# Nanobody substitutions against an integrase DNA-binding domain-containing protein

The target is an integrase DNA-binding domain-containing protein from Pseudomonadota.

Target sequence: MLTDTAVRNAKPKDKPYKIADSGGLYLLVKSAGKYWRMDYRYADKRKTLAIGVYPTVTLTAARKKRDEARELLTKEVDPALAKAVNKQVKKHANENTFQAIALE

Starting nanobody, numbered sequentially along the chain: QVQLQESGGGSVQAGGSLRLSCVASGSIISILDVDWYRQAPGKQRELVAGILIDGFTAYGDFVKGRFTISRDNAKNTVYLQMDSLKPEDTAVYYCAALDLRPDEPLKEYWGHGTQVTVSS

The predicted pose of the binder on its target:
């Protein structure tokens, strides 16, 4: 399992690399930055969920997002699809709010 | 095999604009993390911008709002819009992609680069 110190001290190498935590969560280390990903299986396919960017998303927050995604999987919901739907719903809600204000 | 082809480089005057394109083949751009890097002669390669598979974008500190990365899934292309160009932006610009499929070895793919030259 990762520690806060291990995450903070991870440095880019010549090639991108992964540092595993648990439950499919890992830190992807690239010259561009450190990114939280979660490998999982859904409908007999292996997939990867983008969780967030360190340090904006901390180790604790990444683990919480992993656990939320794992809960969706127990309900046979693809976390990647759920994430995409929620983003679209939020966009439409914001647009409707701005439109209502503009019409006043 | 994923192949990346950059285009859109060239010479412009300071203050001008260019739009770089990175077209992917052999894979779908939406399952790749795509980054733009640059390297000037005698300098280390540095991140310009990146776009993640979920659409999150990141920029190098030197960009300061002048560049915008975007993705067009229908054209399998990532763009870098570069505005307010400075002579310091003169470099070879590279598109790099990281394939995140768990069933494959972690693989990084690089384009051949496109030259950007900004005259004072």

All structures and effects on binding described here are computed, and none has been tested experimentally.

## I53V

Ile53, in the binder's CDR2, packs against target Ala50. With I53V, the predicted association seems to hold. Valine, one carbon shorter, only grazes target Ala50 and Arg37, so the lost packing probably contributes little. The starting design remains the reference.

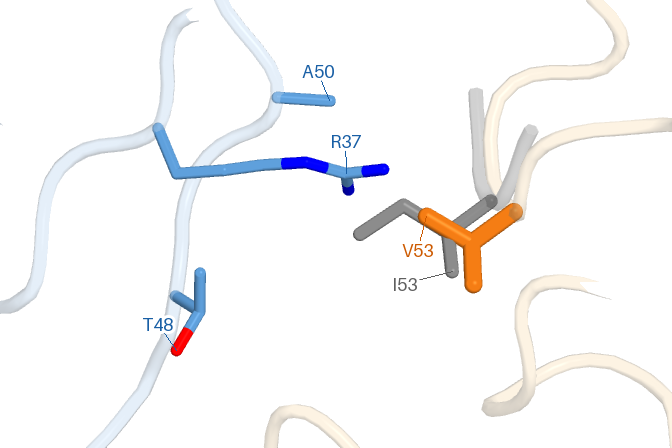
I53V beside target Arg37, Thr48 and Ala50, with the old side chain in gray, the new one in orange and target residues in blue. In every panel, a dashed line is a polar contact in that particular model; the text goes by what most predictions agree on, which may be fewer bonds.

## L100S+P102Y

In CDR3, Leu100 rests on target Arg37 and makes a backbone hydrogen bond to Thr48, while Pro102 lies against target Asp39, Arg46 and Lys47. In the model, L100S+P102Y renders the binder far stickier, and this mutant becomes the reference.

Ser100 hydrogen-bonds to target Tyr26 and Arg37, with backbone hydrogen bonds to Lys18 and Tyr26. Tyr102 packs on target Arg46 and adds a backbone hydrogen bond to Lys18, and binder Ile53 now reaches target Arg37. A small hydroxyl plausibly suits this polar patch better than leucine, and removing proline frees the backbone, but the credit belongs to the pair.

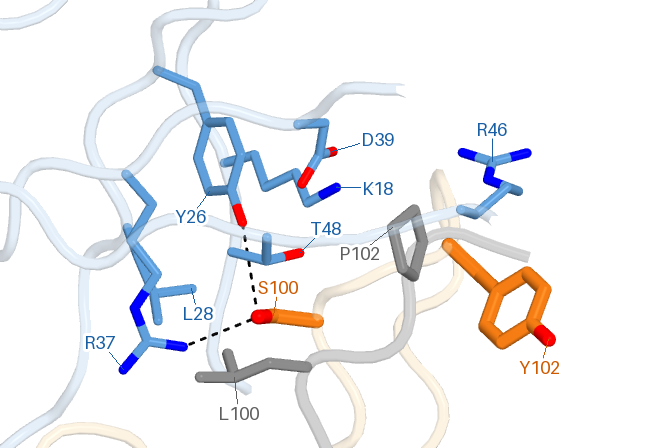
L100S+P102Y among target Lys18, Tyr26, Leu28, Arg37, Asp39, Arg46 and Thr48.

## S100E+Y102P

The same two binder positions change again: Ser100, bonded to target Lys18, Tyr26 and Arg37, and Tyr102, which contacts target Lys18 and Arg46. The binder ends up with much worse predicted binding. Glu100 forms a salt bridge with target Arg37 and keeps a hydrogen bond to Tyr26, and Pro102 resumes its original packing. Both positions lose their backbone hydrogen bonds, however, which the salt bridge apparently cannot make up for.

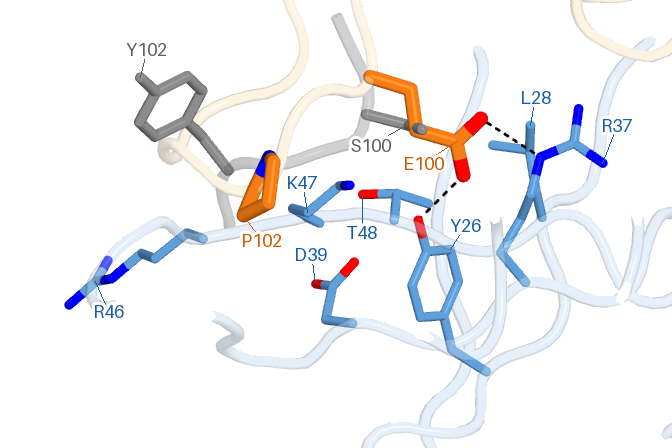
S100E+Y102P with target Tyr26, Leu28, Arg37, Asp39, Arg46, Lys47 and Thr48.

## D54K+L98I

Asp54 in CDR2 touches target Ala50 and pairs with Lys83. Leu98 in CDR3 sits against target Pro16, Leu28 and Lys30. Set against the reference, this mutant's predicted binding is far inferior, and it has no reliable placement on the target. Lysine could repel target Lys83, and β-branched isoleucine may fit the leucine site poorly; either could be responsible.

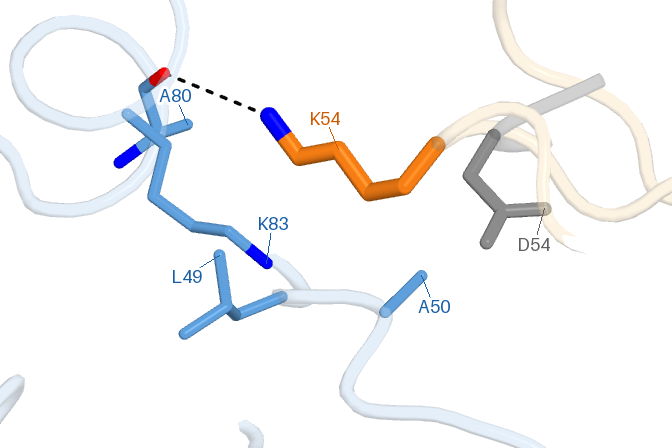
D54K near target Leu49, Ala50, Ala80 and Lys83.

## D33Y+R101T

Asp33 in CDR1 forms salt bridges with target Lys30 and Arg37, whereas Arg101 in CDR3 only brushes target Lys18, Asp39, Arg46 and Thr48. The computed result is a large loss relative to the reference, with no trustworthy pose. I suspect the removal of a carboxylate that serves two positive charges, though R101T may contribute.

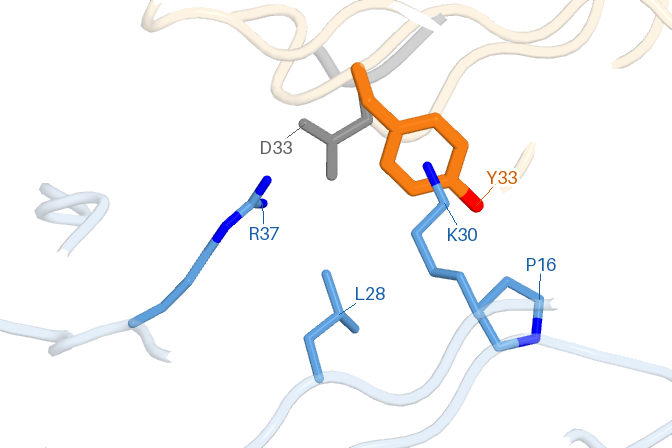
D33Y laid onto the earlier design's pose, with target Pro16, Leu28, Lys30 and Arg37.

## Y102R+E108R

Binder Tyr102 packs on target Arg46, and Glu108, late in CDR3, touches target Pro16. This mutant is expected to bind less avidly than the reference. Arg102 keeps the backbone hydrogen bond to target Lys18 but loses the Arg46 packing. Arg108 still touches target Pro16, but brings its charge close to Lys30. Adding two positive side chains to face an already basic surface is a likely cause.

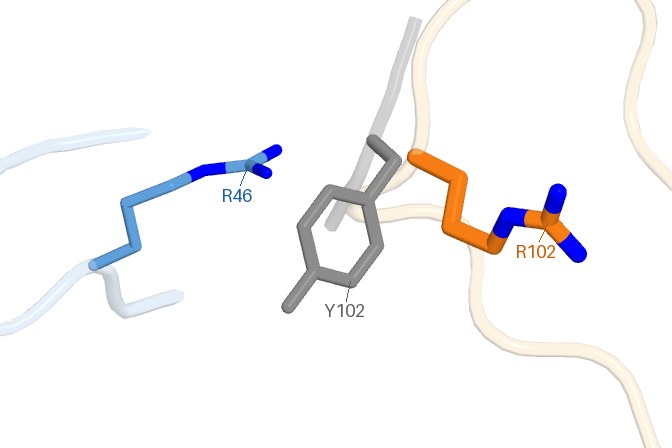
Y102R beside target Arg46.

## A58F+Y102P

Ala58 in CDR2 makes only glancing contact with target Ala32 and Tyr35, and binder Tyr102 engages target Lys18 and Arg46. With A58F+Y102P, the modeled association deteriorates.

Phe58 packs on both target neighbors, Pro102 lies on target Asp39 and Arg46, and binder Asp103 gains a salt bridge to Arg46. Against that, position 102 loses its bond to target Lys18, binder Ser100 loses its bonds to target Tyr26, and binder Phe56 leaves target Tyr35. Proline may be disturbing the CDR3 network, although the phenylalanine's effect cannot be separated out.

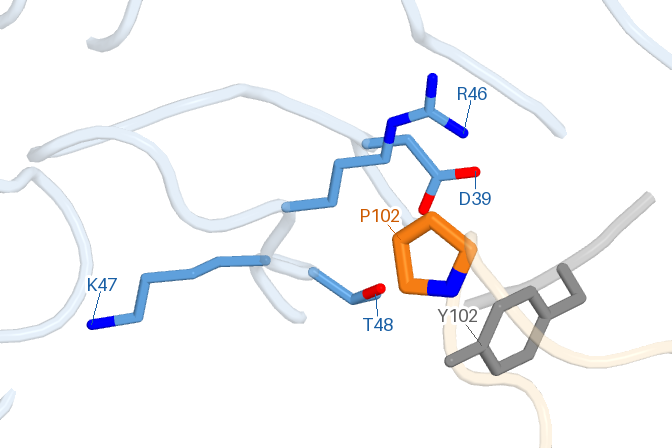
Y102P with target Asp39, Arg46, Lys47 and Thr48.

## D33Q+S100I

Binder Asp33 and Ser100 both engage target Arg37, with the former also reaching Lys30 and the latter Lys18 and Tyr26. The substitutions are predicted to leave the binder far less sticky, and no dependable pose emerges. Glutamine lacks the charge and isoleucine the hydroxyl, so two polar anchors are probably weakened at once.

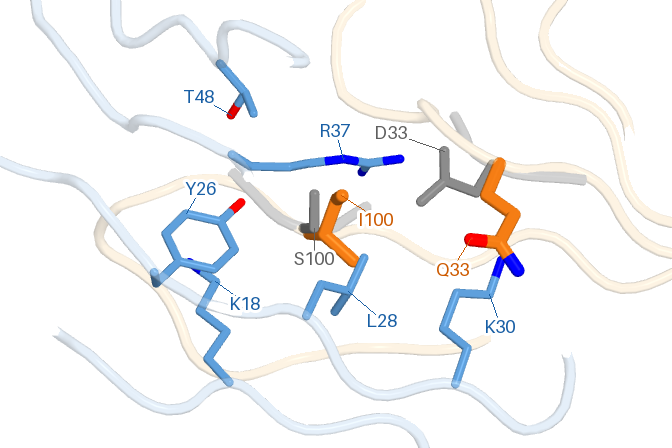
D33Q+S100I laid onto the earlier design's pose, with target Lys18, Tyr26, Leu28, Lys30, Arg37 and Thr48.

## S100E

Here binder Ser100, with its hydrogen bonds to target Lys18, Tyr26 and Arg37, changes alone. The binder ends up binding worse in the prediction.

Glu100 keeps the Lys18 backbone bond and one bond to Tyr26, packs on target Leu28 and Arg37, and forms a salt bridge with the latter. Binder Asp103 also pairs with target Arg46. The backbone bond to Tyr26 is gone, however, suggesting that serine's close fit matters more than added charge pairing. The loss is smaller than with S100E+Y102P, which argues that proline was costly there too.

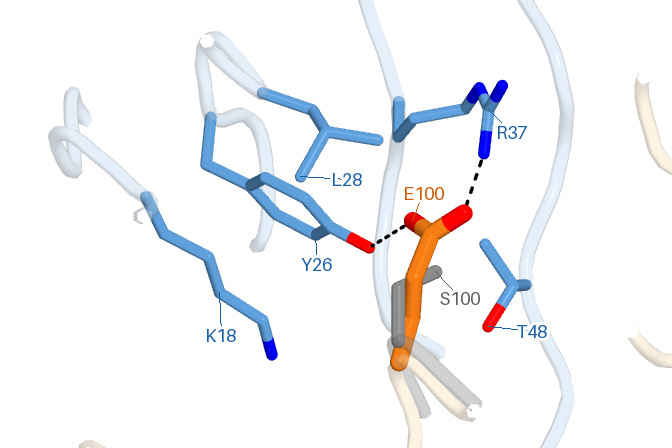
S100E among target Lys18, Tyr26, Leu28, Arg37 and Thr48.

## A58Y

Binder Ala58 scarcely reaches target Ala32 and Tyr35. Compared with the reference, A58Y shows superior predicted binding, and it is carried forward. Tyr58 packs on target Ala32 and hydrogen-bonds to Lys30. The ring probably fills space that alanine left empty while delivering a hydroxyl to the lysine. Phenylalanine made no such bond, but it came with Y102P, so the hydroxyl's own worth is uncertain.

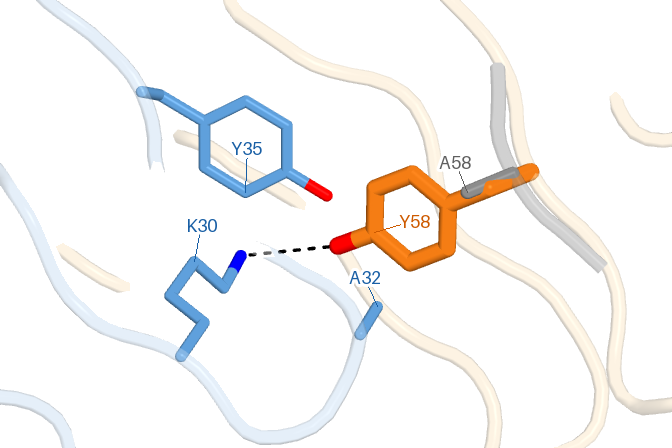
A58Y beside target Lys30, Ala32 and Tyr35.

## F56L+S100Y

Phe56 in CDR2 packs on target Tyr35 and Val53. Binder Ser100 holds its hydrogen bonds and, in the new reference, also touches target Leu28. The outcome is a large predicted loss.

Leu56 barely reaches target Val53. Tyr100 lies on target Arg37 and Thr48 and keeps the Lys18 backbone bond, but loses the hydrogen bonds to Tyr26 and Arg37, while binder Tyr102 comes off target Arg46. The ring looks too bulky for the serine site, and thinner packing at 56 may add to the cost.

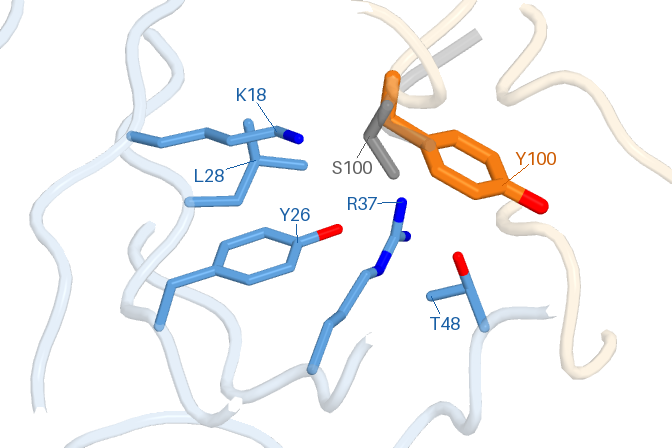
S100Y with target Lys18, Tyr26, Leu28, Arg37 and Thr48.

## L98E+L106Y

These CDR3 leucines flank target Pro16, with Leu98 also touching target Leu28 and Lys30, and Leu106 touching Tyr17 and Lys18. The mutant is expected to bind far less avidly than the reference, and its position on the target is unresolved. A carboxylate against proline and leucine would be costly to desolvate, even with a lysine nearby, and tyrosine might crowd the adjacent site.

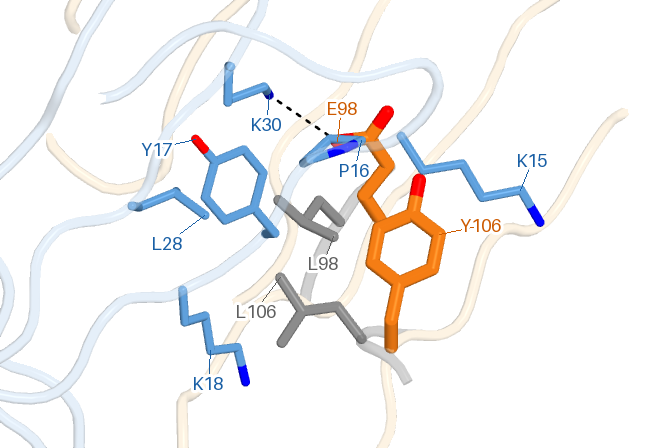
L98E+L106Y with target Lys15, Pro16, Tyr17, Lys18, Leu28 and Lys30.

## L52Y+Y102S

Leu52 in CDR2 packs on target Tyr35, and binder Tyr102 on target Arg46. With L52Y+Y102S, the predicted association deteriorates sharply, leaving no credible pose. Extra bulk at 52 and the missing ring at 102 are both plausible causes.

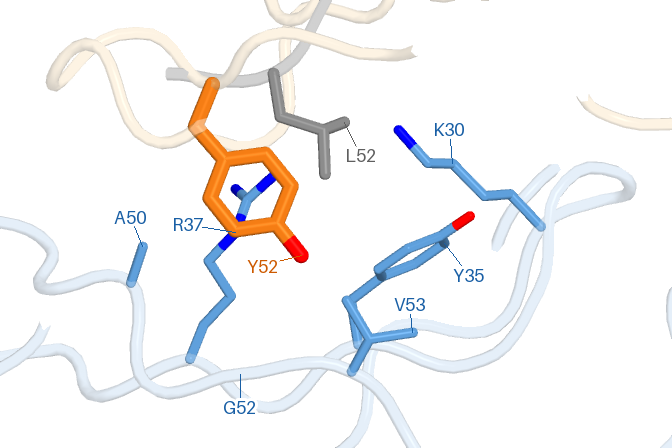
L52Y near target Lys30, Tyr35, Arg37, Ala50, Gly52 and Val53.

## D33Y+R101Y

In this reference, binder Asp33 pairs with target Arg37, and binder Arg101 hydrogen-bonds with target Arg46 and packs on Lys47. The two tyrosines render the binder much less sticky in the model, again without a reliable pose. Every mutant lacking Asp33 has fared this way, which points to its charge, but each carried a second substitution.

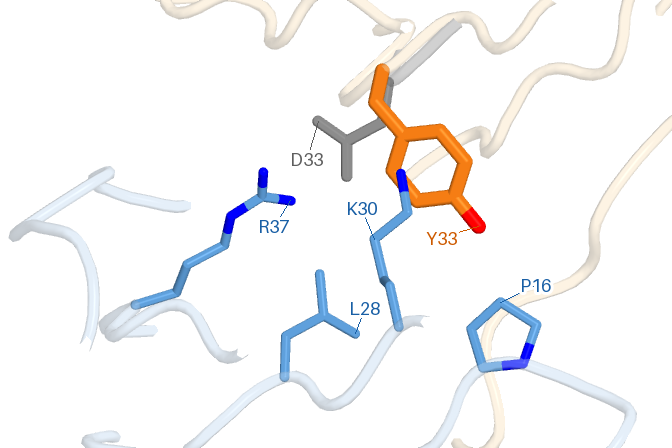
D33Y laid onto the earlier design's pose, beside target Pro16, Leu28, Lys30 and Arg37.

## L98W+Y102L

Binder Leu98 contacts target Pro16, Leu28 and Lys30, and binder Tyr102 rests on target Arg46. The binder ends up with far worse computed binding.

Trp98 retains only target Pro16, and Leu102 trades the Arg46 packing for a backbone bond to Lys18. Other CDR3 contacts shift: Ser100 leaves target Leu28, Asp103 loses a salt bridge to target Lys18, and Glu104 and Glu108 pick up target Lys18 and Lys15, respectively. Tryptophan may be too large to settle where leucine did, though Y102L could share the blame.

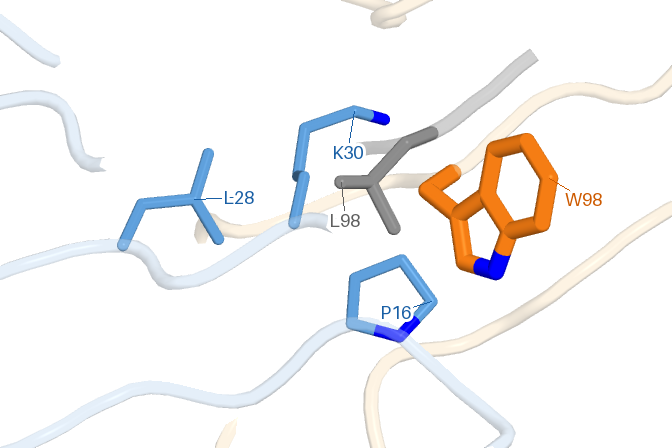
L98W with target Pro16, Leu28 and Lys30.

## L106P

Binder Leu106 lies along target Pro16, Tyr17 and Lys18. Against the reference, predicted binding of L106P is far inferior, and the model cannot place the binder with confidence. Proline shortens the side chain and constrains the backbone, but there are no dependable contacts to show whether either matters.

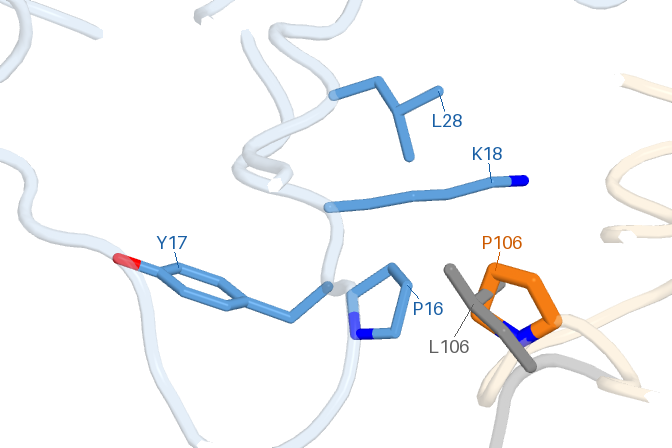
L106P laid onto the earlier design's pose, with target Pro16, Tyr17, Lys18 and Leu28.

## F56R+L106P

The same substitution at Leu106 now comes with a change at binder Phe56, which packs on target Tyr35 and Val53. The result is a predicted gain, and this mutant becomes the reference.

Pro106 keeps all three of leucine's partners, while Arg56 packs on target Val53 alone. Binder Tyr102 gains a backbone hydrogen bond to target Asp39. Binder Asp103 loses both its salt bridge to target Lys18 and an unfavorable approach to Asp39. F56R evidently changes how the proline fares, but the contacts do not explain how, and F56R is never tested alone.

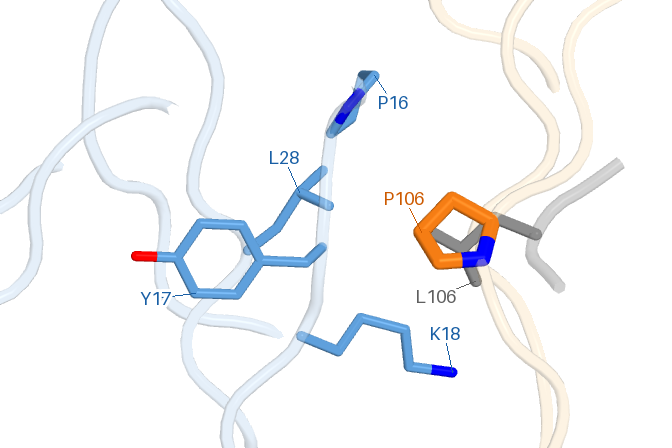
L106P against target Pro16, Tyr17, Lys18 and Leu28.

## D35Y+D54I

Asp35 in CDR1 forms a salt bridge with target Lys30, and binder Asp54 touches target Ala50. This mutant is expected to bind much less avidly than the reference and has no convincing pose. Removing two negative charges opposite a basic surface, one of them directly paired, is a reasonable explanation.

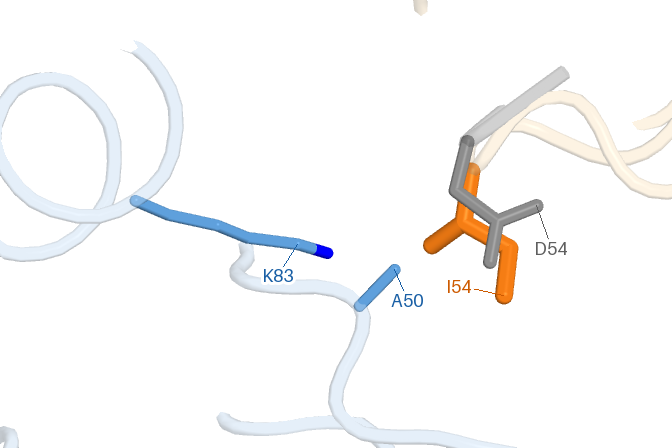
D54I laid onto the earlier design's pose, near target Ala50 and Lys83.

## R101P

Binder Arg101 now simply packs on target Thr48. With R101P, the modeled association deteriorates greatly. Pro101 makes a backbone hydrogen bond to target Lys18, but binder Ser100 loses a hydrogen bond to target Tyr26 and its contact with Leu28, and binder Asp35 loses its salt bridge to target Lys30. Proline probably reshapes the loop, so that a modest contact position unsettles more important ones.

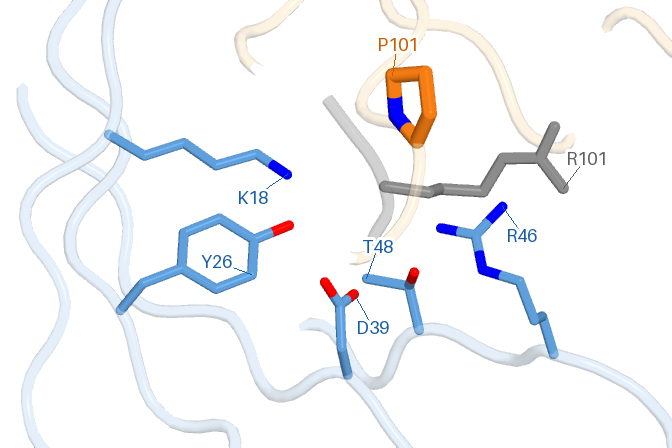
R101P among target Lys18, Tyr26, Asp39, Arg46 and Thr48.

## The resulting design and the target's preferences

The best design carries F56R+A58Y+L100S+P102Y+L106P. It is predicted to bind far better than the starting nanobody, with a confidently modeled interface.

Final sequence: QVQLQESGGGSVQAGGSLRLSCVASGSIISILDVDWYRQAPGKQRELVAGILIDGRTYYGDFVKGRFTISRDNAKNTVYLQMDSLKPEDTAVYYCAALDSRYDEPPKEYWGHGTQVTVSS

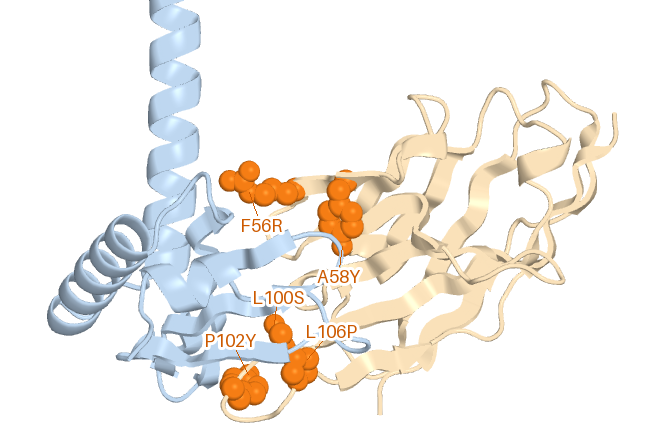
The final complex, with the target in pale blue, the binder in pale orange and side chains that differ from the start as orange spheres.

The predictions favor a binder that meets the target's basic strand surface with carboxylates and well-placed hydroxyls. Binder Asp33 and Asp35 pair with target Lys30, and Asp33 also with Arg37. Position 100 favors small, polar serine, bonded to target Lys18, Tyr26 and Arg37. Tyrosine suits 58, reaching target Lys30 and Ala32, and 102, lying on target Arg46.

Around these, the models favor moderately sized nonpolar side chains: binder Leu98 on target Pro16 and Leu28, Leu52 on target Tyr35, and isoleucine or valine at 53 near target Ala50. Position 106 covers target Pro16 to Lys18, with proline favored only alongside binder Arg56.

They disfavor removing the binder's aspartates at 33, 35 and 54, adding bulk at 52, 98 or 100, placing arginines at 102 and 108 together, and putting proline at 101 or 102. Most of these warnings rest on double mutants; only those against Glu100, Pro101 and Pro106 without Arg56 come from single substitutions.